Nanobody mutations at the helical surface of a Helicobacter heilmannii tetratricopeptide repeat protein

Target sequence (possibly one domain of the protein): MLLGYMHDTGQGAPENTQKAMRYYQQAANLGNAEAYYNMAMLHKRAKDYDQALQILKKAAKMGYNAAYYGLGKMYYKGQGVAQDYKQAWHYYQQAAKLDYAQAFLN

Starting nanobody sequence: QVKLEESGGGLVQAGGSLRLSCAASGSTSSIDFMGWFRQAPGKEREFVADIVTPVGITYYADSVKGRFTIYRDNYKNTVYLQMNSLKPEDTAVYYCNAASFDYMRLYWGQGTQVTVSS

Predicted complex (target, then binder):
Amino acid sequence: MLLGYMHDTGQGAPENTQKAMRYYQQAANLGNAEAYYNMAMLHKRAKDYDQALQILKKAAKMGYNAAYYGLGKMYYKGQGVAQDYKQAWHYYQQAAKLDYAQAFLN
Amino acid sequence: QVKLEESGGGLVQAGGSLRLSCAASGSTSSIDFMGWFRQAPGKEREFVADIVTPVGITYYADSVKGRFTIYRDNYKNTVYLQMNSLKPEDTAVYYCNAASFDYMRLYWGQGTQVTVSS
Repeated sequence: MLLGYMHDTGQGAPENTQKAMRYYQQAANLGNAEAYYNMAMLHKRAKDYDQALQILKKAAKMGYNAAYYGLGKMYYKGQGVAQDYKQAWHYYQQAAKLDYAQAFLN
Repeated sequence: QVKLEESGGGLVQAGGSLRLSCAASGSTSSIDFMGWFRQAPGKEREFVADIVTPVGITYYADSVKGRFTIYRDNYKNTVYLQMNSLKPEDTAVYYCNAASFDYMRLYWGQGTQVTVSS
């Protein structure tokens, strides 16, 4: 994951992004939901918003809380989708439910 | 990091009014939503009201629509919940909440008790 993050910084050549994508894909194939989120962020940076949305929804279904924030941000700012504060609010509500459920268990 | 401080809770008779305040400090420019949740004894925490910062759009739970009003003071980074026509069913600990999509984080206050007597 750290090596993928370093490639994800967007510093340097497109080959670093391709290396990060391959690394995240390998982790995602092993069921790592965070890797799906990181892949979506690379797509979002490249303005492949349809792919970013689909991958973020996958990570959210797997229970990765950060995916709800990613989805919420896209609607809040209108990134690749029409700006929609109501939809962003729904994703925030989903993140909130997970957050206070986790706090209850701890 | 964002810190939230609630105030304004207390004991009030049914039909009465109360105003809660939530003051945010720290990295407040990152906040996208501020609002209130509540939790009655033995029940799950539930949404009450939210405000989209900075644009001011509001959302309410059906159970409080028409009775509660959320609003903010941009100068103080403070969100208020005006609670009118209070019912015993509104008795709960009220938690201020703030959300940041950029920081991928929610912030919670310590909670303030609201008790509505018959």

The site was mostly helical and rich in aromatic residues, including the target's Y69, Y76, Y85, W89, Y92 and Y100. The nanobody met it with all three binding loops (CDR1, CDR2 and CDR3) and part of its framework. Residues are numbered sequentially along each chain, without an antibody numbering scheme. All structures and effects on binding came from computation, not experiment. Each candidate carried mutations in the nanobody and was compared with the parent sequence, the best design up to that point.

The first candidate carried D102S in CDR3, where the aspartate formed a salt bridge with target K73. Modelling estimated that the mutation left binding about the same, and it was not kept. Serine only grazed K73, suggesting that the charge pair contributed little net benefit.

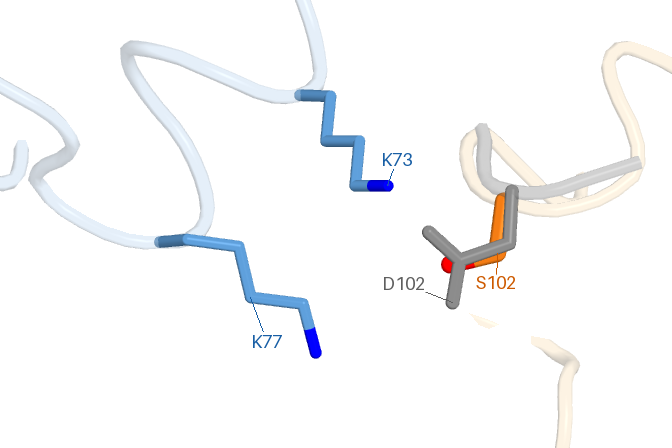
D102S beside target K73 and K77, with the old side chain in gray, the new one in orange and target residues in blue. These views use one predicted model apiece and draw its polar contacts as dashes; only those that persist from model to model count as bonds in the text.

The next candidate combined Y59F in CDR2 with F101S in CDR3. Y59 lay against target K86 and W89 and hydrogen-bonded to the K86 backbone, while F101 touched target Y69, G72, K73, Y76, A88 and Y92. Predicted affinity turned out lower, and the pair was dropped. F59 kept its packing but lacked the hydroxyl for the bond, and S101 reached only K73. Hydrogen bonding to target Y92 also shifted from nanobody D50 and N97 to D32. Either mutation could have been responsible.

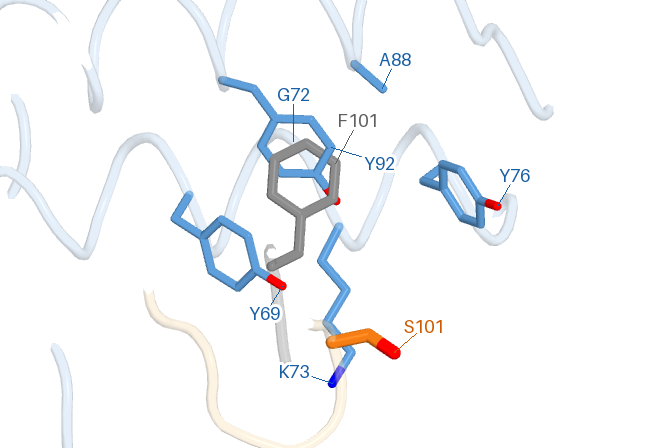
F101S with target Y69, G72, K73, Y76, A88 and Y92.

F33W in CDR1 was tested with R105S in CDR3. F33 sat among target Y76, A88, W89 and Y92, whereas R105 only brushed target Y69. The computed effect on binding was a large reduction, and the parent sequence stood. The complex could not be modelled reliably, leaving no contacts to distinguish the two mutations.

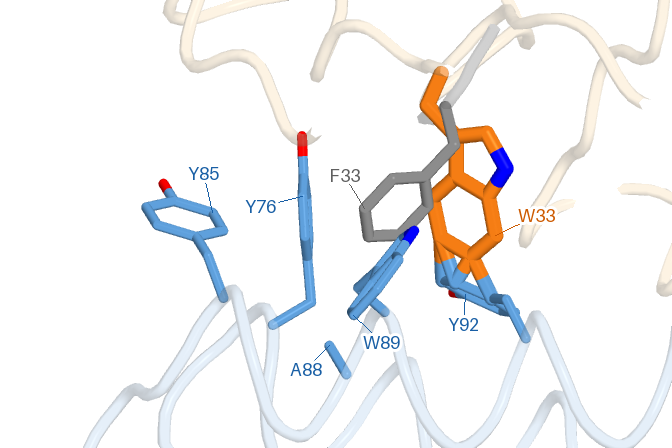
F33W with target Y76, Y85, A88, W89 and Y92.

A99V enlarged a CDR3 alanine that rested against target Y92. With this mutation the target was expected to be held more tightly, and the candidate became the parent sequence. Valine touched target Y69 as well as Y92. Nanobody D32 also gained a backbone hydrogen bond to target Y76, and D102 made added contact with target K73. The extra methyl groups probably filled spare room beside the tyrosine rings.

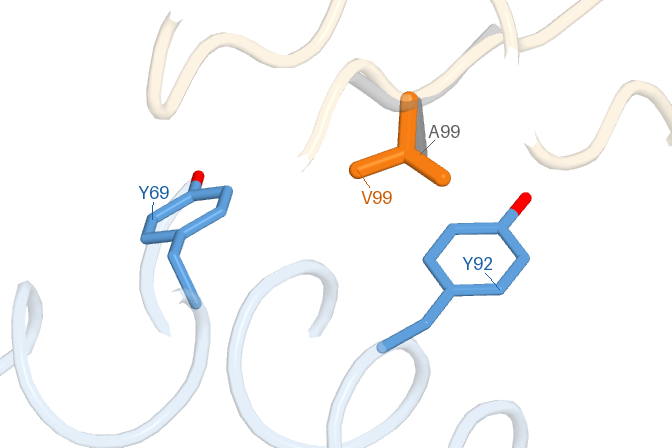
A99V with target Y69 and Y92.

Y59V replaced the tyrosine that contacted target W89 and bonded to the K86 backbone. Modelling indicated diminished binding, so Y59 stayed. Valine still touched W89 but no longer reached K86, and nanobody D102 lost its added contact with target K73. The position appeared to benefit from tyrosine's reach and hydroxyl, both absent in valine.

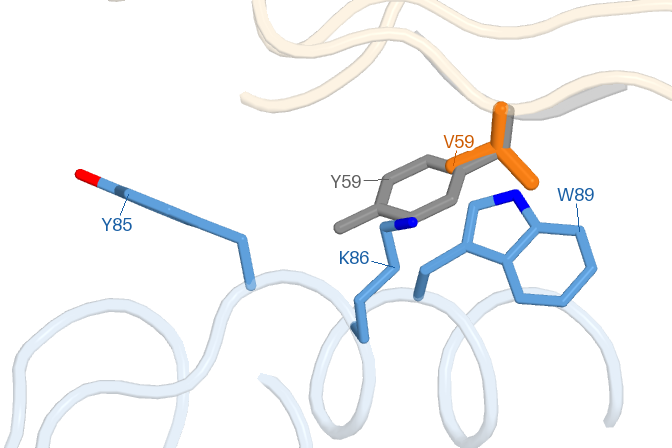
Y59V with target Y85, K86 and W89.

F33V exchanged the ring between target Y76, A88, W89 and Y92 for a short, branched side chain. Predicted affinity was far lower, and the mutation was discarded. No dependable binding geometry emerged. Valine was presumably too small to fill this aromatic pocket.

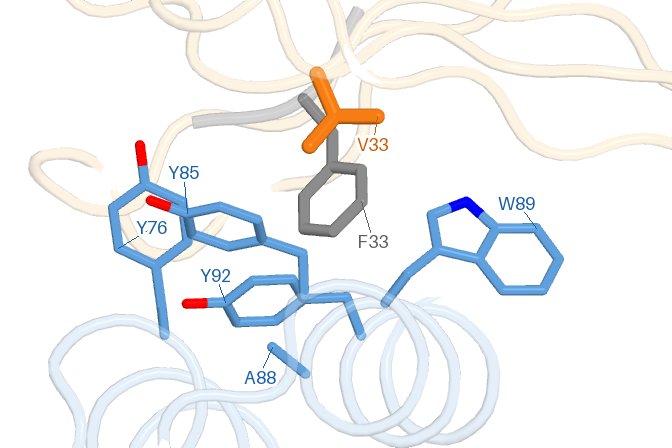
F33V with target Y76, Y85, A88, W89 and Y92.

F101L and D102Y changed neighbouring CDR3 residues, the ring spanning target Y69 to Y92 and the aspartate paired with target K73. Judged against the parent sequence, the modelled effect was a large reduction, and neither was kept. Leucine retained target Y69, G72, K73 and Y76 but lost A88 and Y92. Y102 touched K73 without a salt bridge, and nanobody D50 lost its hydrogen bond to target Q93. Since removing the charge at 102 had been tolerated earlier, the lost ring was a plausible cause, although the bulky new tyrosine could also have contributed.

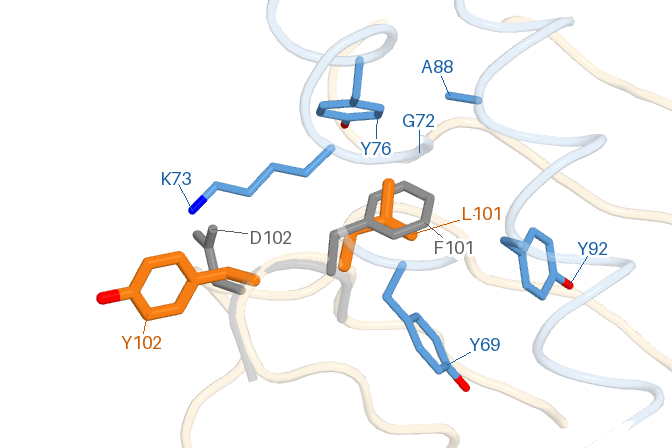
F101L and D102Y with target Y69, G72, K73, Y76, A88 and Y92.

Another candidate paired P54K in CDR2 with N97L at the base of CDR3. P54 touched target Y76, and N97 both contacted and hydrogen-bonded to target Y92. The target was expected to be held more tightly, and both mutations joined A99V in the parent sequence. K54 still touched Y76, while L97 lay against Y92 without the hydrogen bond. Nanobody F37 also reached Y92, although D50 lost its bond to target Q93 and its packing against W89, and V99 lost contact with target Y69. More nonpolar surroundings may have suited the Y92 ring, but neither mutation could be credited individually.

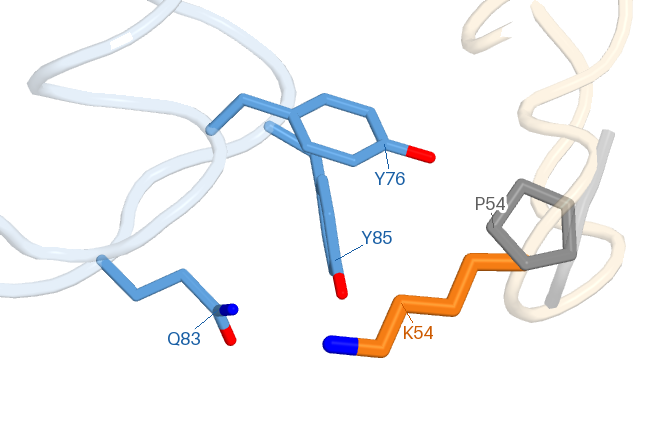
P54K with target Y76, Q83 and Y85.

F101I put a branched aliphatic residue in place of the ring touching target Y69, G72, K73, Y76, A88 and Y92. Modelling estimated greatly diminished binding, and F101 was retained. Isoleucine kept only K73, Y76 and Y92, and the nanobody's D32, F33 and F37 also lost interactions. Hydrophobicity alone seemed insufficient, as neither isoleucine nor leucine had covered the surface reached by the flat ring.

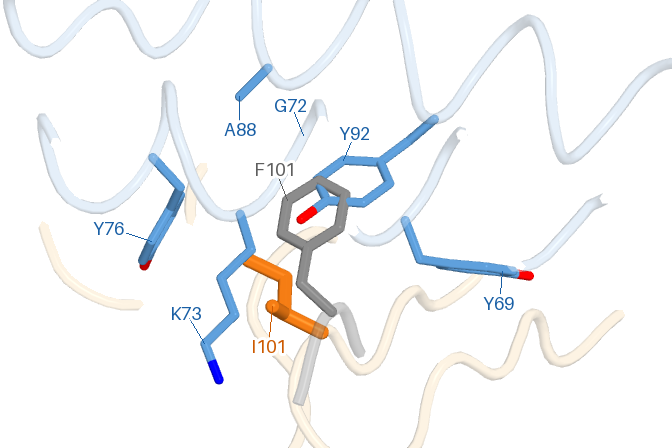
F101I with target Y69, G72, K73, Y76, A88 and Y92.

F101S, now tested alone, removed the same ring and introduced a small polar group. Computed affinity turned out far lower, and the parent sequence was unchanged. The nanobody could not be placed with confidence, consistent with a need for the ring. The drop exceeded that of the earlier pairing with Y59F, but the parent sequences differed and no contacts were available to explain the gap.

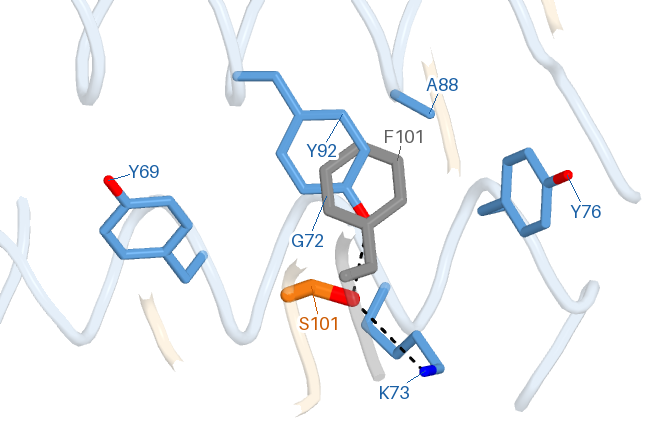
F101S with target Y69, G72, K73, Y76, A88 and Y92.

D32V and F33L altered CDR1 together. D32 touched target Y76 and made a backbone hydrogen bond with it, and F33 occupied the adjacent aromatic pocket. The predicted effect was a large reduction in binding, and both were rejected. No reliable complex was obtained. The result resembled that of F33V, though a contribution from D32V could not be excluded.

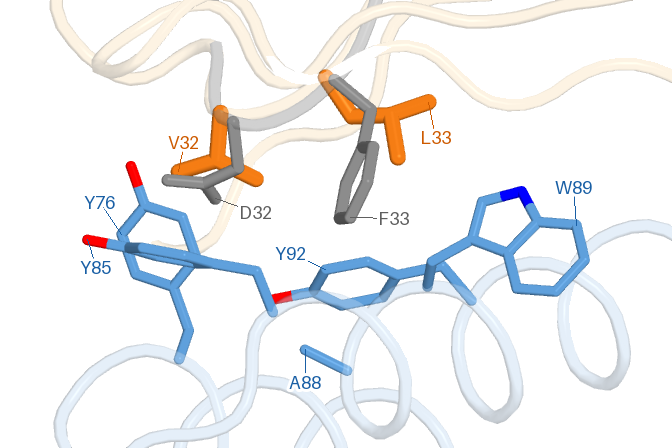
F33L and D32V with target Y76, Y85, A88, W89 and Y92.

F33Y added a hydroxyl to the ring among target Y76, A88, W89 and Y92. The target was expected to be held about equally tightly, so F33 remained. Tyrosine preserved all these contacts and added hydrogen bonds to the backbone of target Y85 and W89. The cost of stripping water from the hydroxyl may have offset the new bonds.

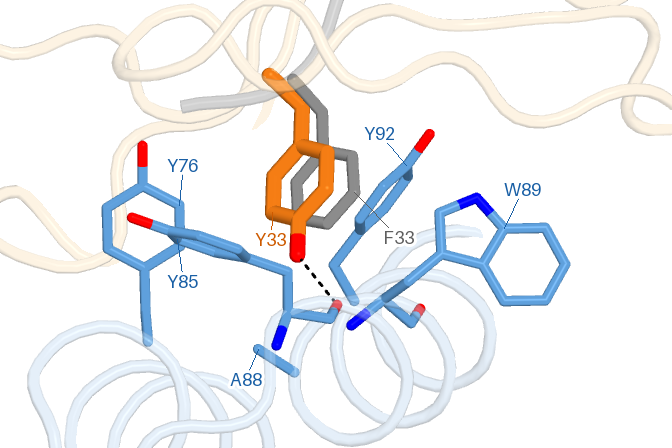
F33Y with target Y76, Y85, A88, W89 and Y92.

T53P changed a CDR2 residue that, in the current parent sequence, only grazed target Y76. Modelling indicated essentially unchanged binding, and the mutation was not adopted. Proline made no persistent target contact. Nanobody D32 lost its backbone bond to Y76 and K54 lost contact with it, suggesting that these peripheral interactions mattered little.

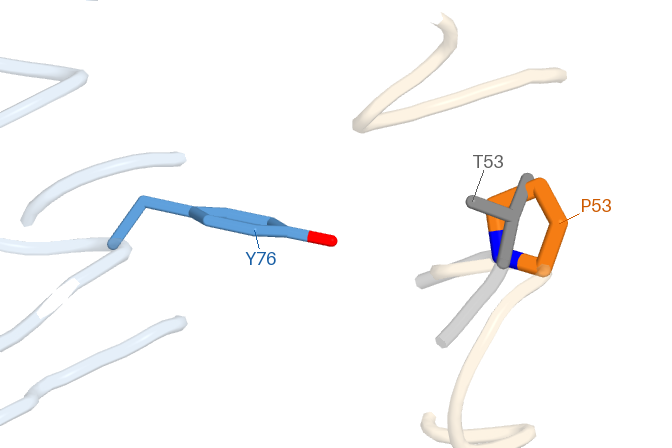
T53P with target Y76.

T53F placed a large ring at the same position beside target Y76. Predicted affinity was again about the same, and T53 stayed. Phenylalanine found no stable partner, and nanobody K54 again lost contact with Y76. Position 53 probably lay too far outside the interface for its side chain to matter much.

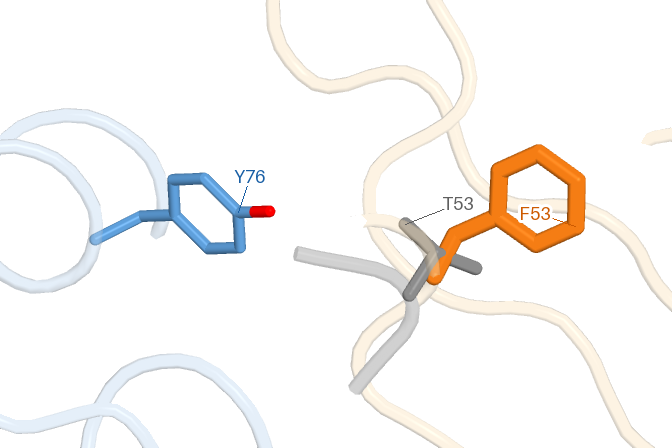
T53F with target Y76.

V52W enlarged a CDR2 valine that contacted target Y76 and Y85. The computed effect on binding was a large reduction, and valine was kept. The modelling produced no trustworthy arrangement of the two proteins. The indole may have been too bulky for the space between the tyrosines.

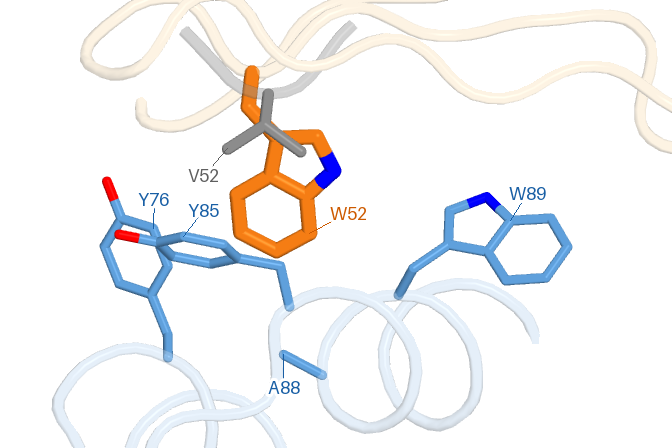
V52W with target Y76, Y85, A88 and W89.

F33L was combined with L106I in CDR3. F33 filled the aromatic pocket, and L106 touched target Y69, A96 and D99. The target was expected to be held far more weakly, and the pair was dropped. L33 contacted only target Y92, while nanobody F37 lost target Y92 and Y100. I106 kept Y69 and A96, exchanged D99 for A95 and gained a backbone hydrogen bond to Y69. The underfilled pocket at 33 was the likelier cause, although L106I was not tested alone.

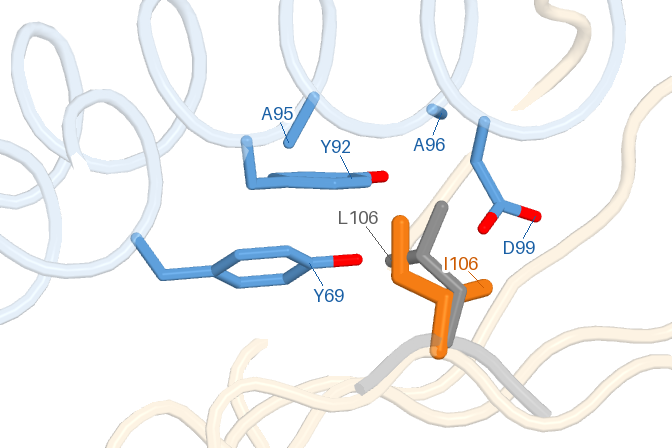
L106I with target Y69, Y92, A95, A96 and D99.

F33W was then tested by itself in the pocket formed by target Y76, A88, W89 and Y92. Modelling estimated diminished binding, and F33 was retained. Tryptophan kept those contacts and added target Y85, but nanobody F37 lost target Y92 and K54 lost target Y76. The larger ring may have displaced its neighbours. The decline was milder than with R105S present, though that candidate had a different parent sequence.

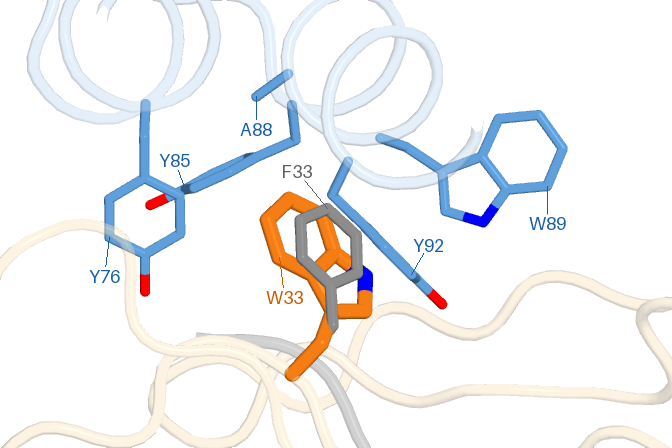
F33W with target Y76, Y85, A88, W89 and Y92.

The best design carried P54K, N97L and A99V. It had a confidently modelled interface and was predicted to bind far better than the starting nanobody.

Final nanobody sequence: QVKLEESGGGLVQAGGSLRLSCAASGSTSSIDFMGWFRQAPGKEREFVADIVTKVGITYYADSVKGRFTIYRDNYKNTVYLQMNSLKPEDTAVYYCLAVSFDYMRLYWGQGTQVTVSS

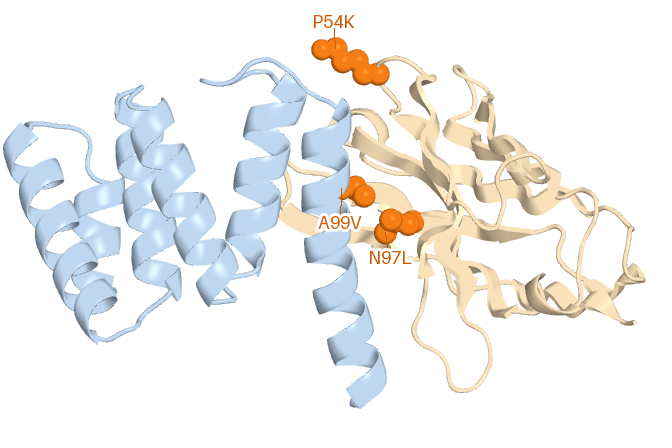
The whole final complex, with the target in pale blue, the nanobody in pale orange and the side chains that differ from the start as orange spheres.

Overall, the predictions favored a binder that fitted aromatic rings closely into the target's aromatic surface. Nanobody position 33 called for phenylalanine or tyrosine among target Y76, A88, W89 and Y92, and position 101 for phenylalanine between target Y69, Y76 and Y92. Tyrosine was preferred at 59, where it reached the target K86 backbone, and compact valine at 52. Beside target Y92, valine at 99 was favored, as was leucine at 97 when introduced with lysine at 54. Nanobody F37, R45, F47, D50 and W108 also contacted the target but were not varied. The changes tried at 53 and the removal of charge at 102 made little difference. The changes to avoid were small or aliphatic residues at 33 and 101, valine at 59, and tryptophan at 33 or 52.